Antibody side chains against the epsilon subunit of DNA polymerase III

Our starting design is an antibody Fv, modelled against a helix and several loops of Deinococcus DNA polymerase III subunit epsilon, possibly just one domain of it. Every structure and binding effect here is computed, not measured.

Target: MIEIPKTFEEQAAQRMTLYADALHTHGVLPGAPLAFVGVLTTGLPGEIIELALITPGAEHVWRAQPLGPIEGGAYRRHGLTALDLASEPPFTQVYPQVLEALQSAGPVTLIAWAGRFITAAVAASLPLGTPPLTPLDLQAIVDEQDRTLNPYARYLPSLPGMGYTVKTPQIDPASALSHARALQAVTAALLERRPTRTVPPRW

Starting design: VH: QVQLQQWGAGLLKPSETLSLTCAVYGVSINALFLYWIRQPPGKGLEWIGEITRFGSTNYNPSLKSRVTISVDTSKNQFSLKLSSVTAADTAVYYCARTDLYLTFGKEELSIIWGQGTMVTVSS VL: DIQMTQSPSSLSASVGDRVTITCRASQSVDDELNWYQQKPGKAPKLLIYAASSLASGVPSRFSGSGSGTDFTLTISSLQPEDFATYYCQQSDSLPLTFGQGTKLEIK

H: and L: mark the antibody's heavy and light chains, each numbered sequentially; unprefixed residues belong to the target. H:F33 lies against Y75 and R76, and H:E50 makes polar contacts with both. H:R53 pairs with D172, and CDR-H3 reaches along I171 and P173. Each variant is compared with the best design so far, the template.

1. If you make H:L32→D and H:F33→D in CDR-H1, predicted binding goes down sharply. The leucine normally rests on H78, the phenylalanine on Y75 and R76. The variant cannot be placed reliably. Small, charged aspartates probably replace that nonpolar surface poorly, even beside an arginine.

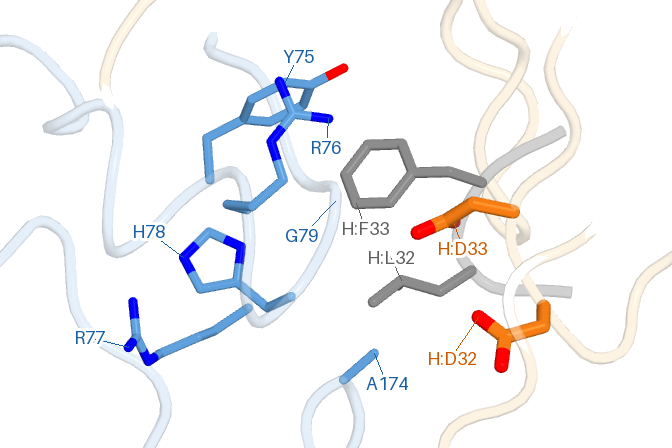
H:L32→D and H:F33→D, overlaid on the earlier pose near Y75, R76 and H78, with old side chains gray, new ones orange and target residues blue. These views use one predicted model apiece and draw its polar contacts as dashes; the text counts only contacts that most of the models share.

2. H:N58→H with H:F104→E: predicted binding improves, and this becomes the template. In CDR-H2, histidine keeps the hydrogen bond to Y75 and also lays its ring against it. In CDR-H3, position 104 leaves Y164, P200 and P201, and the glutamate hydrogen-bonds to T198 and the T168 backbone. L:E32 loses its salt bridge to R77. Either change could account for the gain.

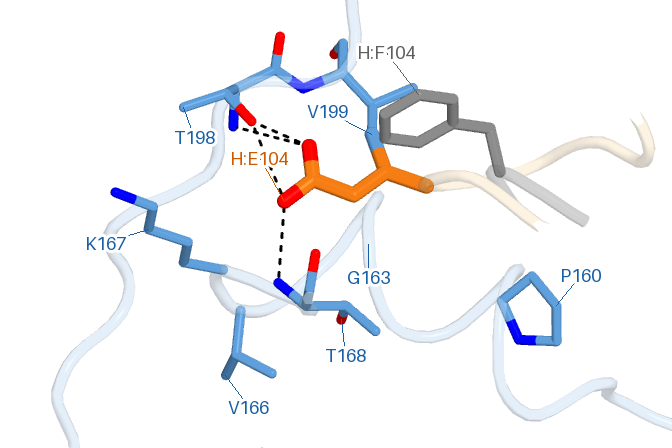
H:F104→E with G163, T168 and T198.

3. Once H:T52→W, H:F54→V and L:E32→Y are made, the predicted interaction is badly undermined. In the template, H:T52 sits against Y75, H:F54 covers R63, G79 and L80, and L:E32 grazes G73 and R76. No dependable pose emerges. Tryptophan may crowd Y75, or valine may cover too little.

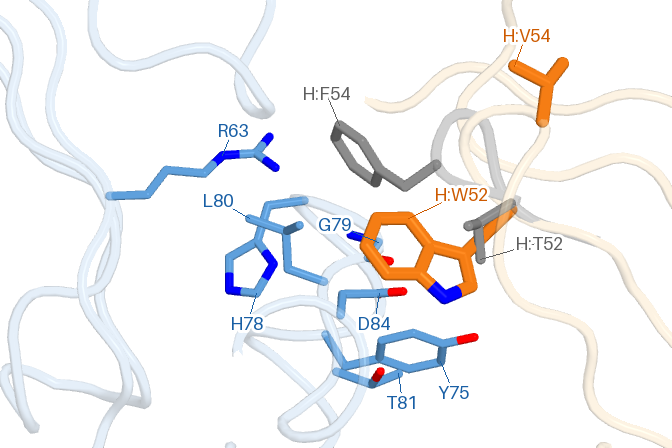
H:T52→W and H:F54→V, overlaid on the earlier pose near Y75, G79 and L80.

4. Make H:Y35→H, H:E104→D and H:G105→A, and predicted binding drops steeply. The template's H:Y35 hydrogen-bonds to R76, H:E104 to T168 and T198, and H:G105, backbone to backbone, to P160. Histidine and aspartate may be too short to reach, but with the new pose uncertain, we cannot single out a cause.

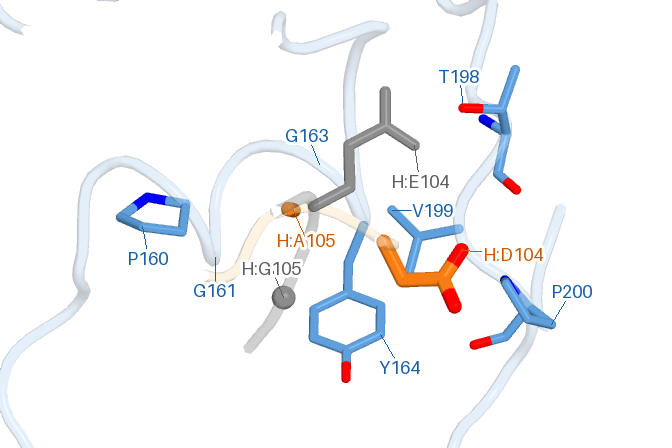
H:E104→D and H:G105→A, overlaid on the earlier pose near P160, G163 and T198.

5. H:F33→K with L:L94→F: predicted binding deteriorates severely, leaving no trustworthy pose. H:L94 is not involved in the heavy-chain contacts.

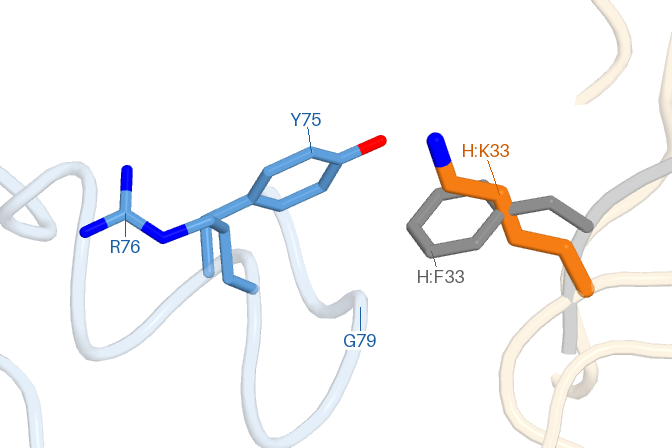
H:F33→K with Y75, R76 and G79.

6. Once H:K106→E is made, the predicted interaction is weakened. This CDR-H3 lysine only brushes P160; glutamate brushes both P160 and R202. You might expect an acid near an arginine to help, but no salt bridge forms, and these faint contacts do not explain the loss.

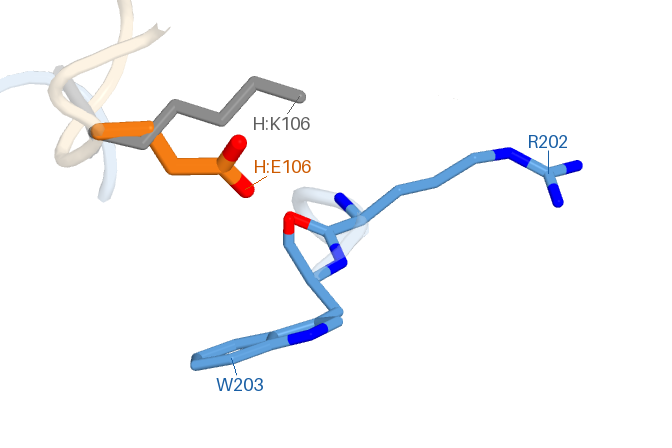
H:K106→E with R202 and W203.

7. If you make H:F33→D, H:Y35→F and H:Y101→R, predicted binding falls a long way. We remove the ring covering Y75 and R76, the hydroxyl bonded to R76, and the tyrosine against Q170. The variant finds no convincing placement. Position 33 is again a suspect, though never changed alone.

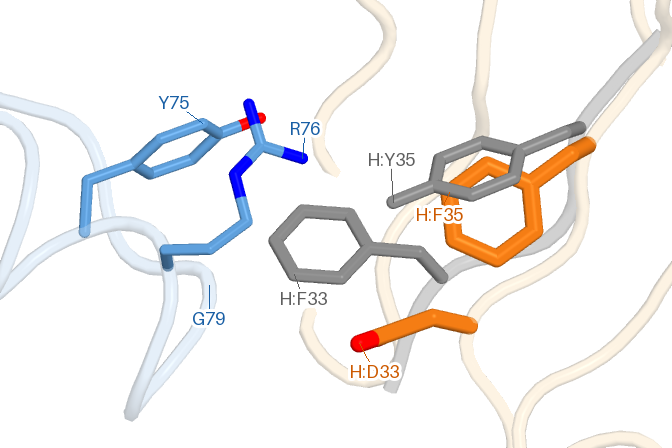
H:F33→D and H:Y35→F, overlaid on the earlier pose near Y75, R76 and G79.

8. H:L102→I, H:G105→L and L:L94→F: predicted binding holds roughly steady, and we keep the existing template. Isoleucine retains the backbone hydrogen bond to I171 but loses contact with P173. Position 105 trades its backbone bond to P160 for contact with Y164, L:F94 reaches Y75, and H:E104 gains bonds to G163 and R197. Gains and losses may cancel. Since L:F94 is tolerated here, H:F33→K looks the likelier cause in variant 5.

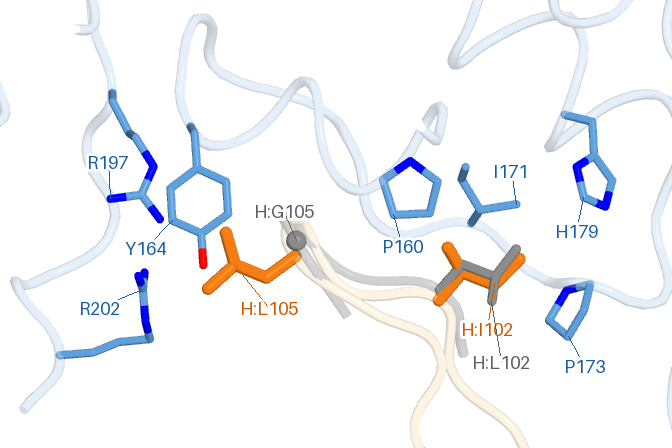
H:L102→I and H:G105→L with P160, Y164, I171 and P173.

9. Once H:Y35→F, H:F54→L and H:L100→I are made, the predicted interaction suffers greatly, and the pose is unresolved. These look conservative, yet they remove the hydroxyl at R76 and the ring over G79 and L80, and reshape the side chain against R77 and P173. Hydrophobic character alone seems insufficient.

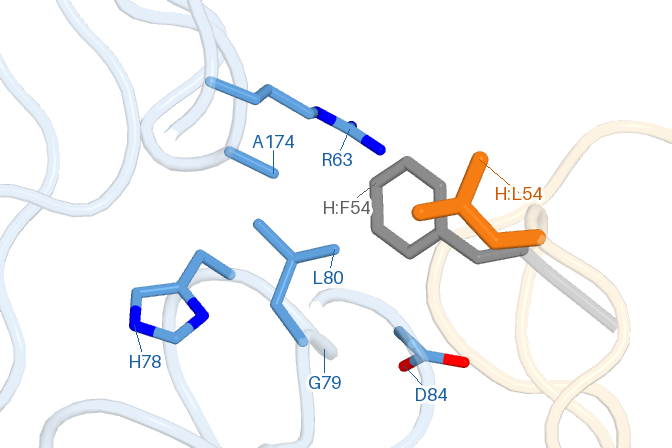
H:F54→L, overlaid on the earlier pose near R63, G79 and L80.

10. Make H:E50→D alone, and predicted binding plunges. This CDR-H2 glutamate hydrogen-bonds to Y75 and forms a salt bridge with R76; with aspartate, no reliable pose remains. The charge is the same and the side chain one carbon shorter, so reach is probably what matters.

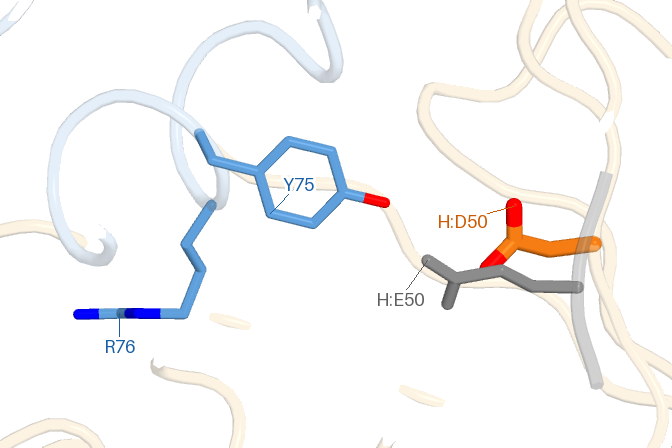
H:E50→D with Y75 and R76.

11. H:S56→V: predicted binding deteriorates drastically, and the placement becomes uncertain. This CDR-H2 serine hydrogen-bonds to D84. Valine has no hydroxyl to offer, and would presumably put a nonpolar group beside that carboxylate.

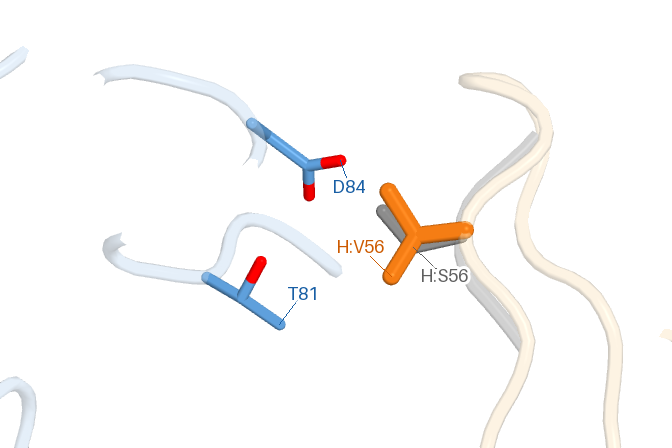
H:S56→V, overlaid on the earlier pose near T81 and D84.

12. Once H:L34→Q, H:S56→T and L:S91→T are made, the predicted interaction is strengthened, and all three enter the template. Position 34 has no steady target contact before or after. H:T56 keeps the bond to D84, and L:T91, in CDR-L3, still lies against R76 and bonds to it through its backbone. The contacts leave the gain unexplained. But threonine is shaped much like valine, so variant 11 probably suffers from lost polarity rather than bulk.

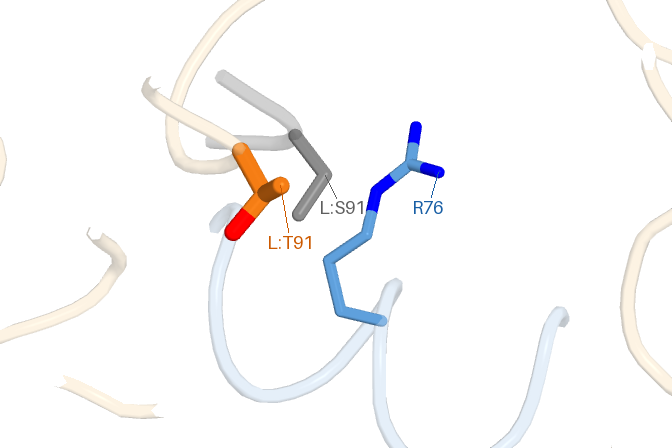
L:S91→T with R76.

13. If you make H:R53→T and H:Y101→K, predicted binding goes far down, with no credible pose. H:R53 forms a salt bridge with D172, which short, neutral threonine cannot replace. H:Y101 has no steady contact in this template, so I suspect the arginine's loss, although the changes are not separated.

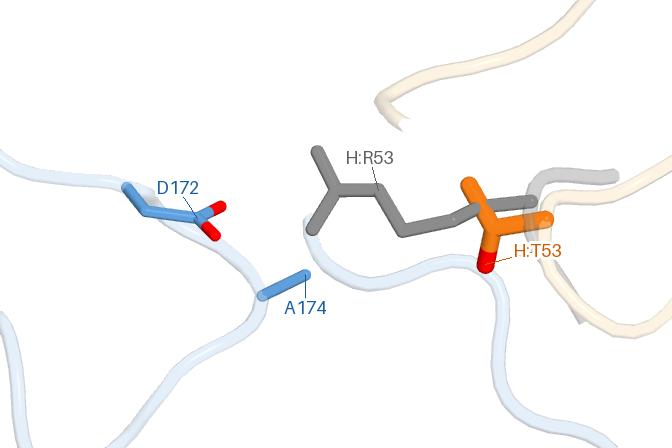
H:R53→T, overlaid on the earlier pose near D172 and A174.

14. H:E104→I: predicted binding improves, giving us a new template. The glutamate touches and hydrogen-bonds to T198; isoleucine instead nestles among W113, I171, A182, L183 and V186. Burying a nonpolar side chain in this hydrophobic patch plausibly explains the gain. Elsewhere, H:F54 reaches A174, L:D30 comes near the like-charged E71, and the hydrogen bonds from H:T56 to D84 and L:T91 to R76 disappear, so neither seems indispensable.

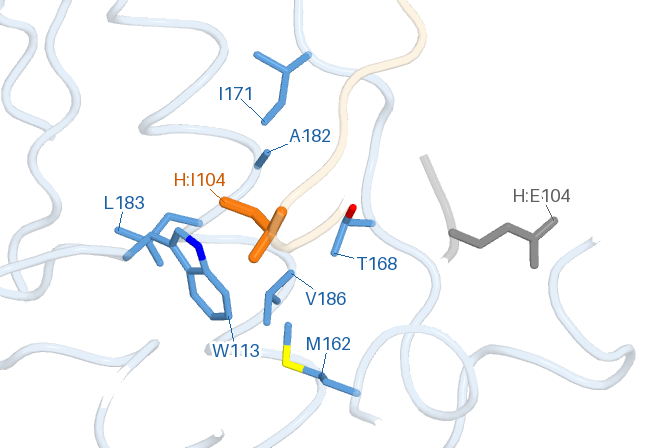
H:E104→I, with the old binder overlaid on the new pose, near W113, I171, L183 and V186.

That variant is our best overall, with a confidently modelled interface and predicted binding far better than at the start. It carries H:L34→Q, H:S56→T, H:N58→H, H:F104→I and L:S91→T.

Final design: VH: QVQLQQWGAGLLKPSETLSLTCAVYGVSINALFQYWIRQPPGKGLEWIGEITRFGTTHYNPSLKSRVTISVDTSKNQFSLKLSSVTAADTAVYYCARTDLYLTIGKEELSIIWGQGTMVTVSS VL: DIQMTQSPSSLSASVGDRVTITCRASQSVDDELNWYQQKPGKAPKLLIYAASSLASGVPSRFSGSGSGTDFTLTISSLQPEDFATYYCQQTDSLPLTFGQGTKLEIK

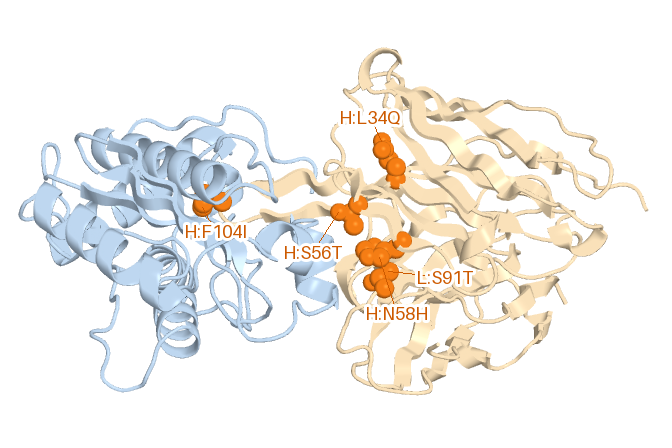
The whole final complex, target pale blue and binder pale orange, with side chains that differ from the start as orange spheres.

So what does this target want? Around Y75 and R76, the predictions favor a full-length glutamate at H:50, probably an aromatic ring at H:33, and a hydrogen-bonding residue such as histidine at H:58. They favor a small hydroxyl side chain at H:56 and isoleucine at H:104, facing the hydrophobic patch. The best model also keeps H:R53 paired with D172, H:E107 with R77, H:F54 over G79 and L80, and the H:L102 backbone bonded to I171.

The predictions argue against aspartate at H:50, valine at H:56 and glutamate at H:106. Charging H:33, or replacing H:Y35, H:R53 or H:F54, also looks risky, though that evidence comes only from combined changes.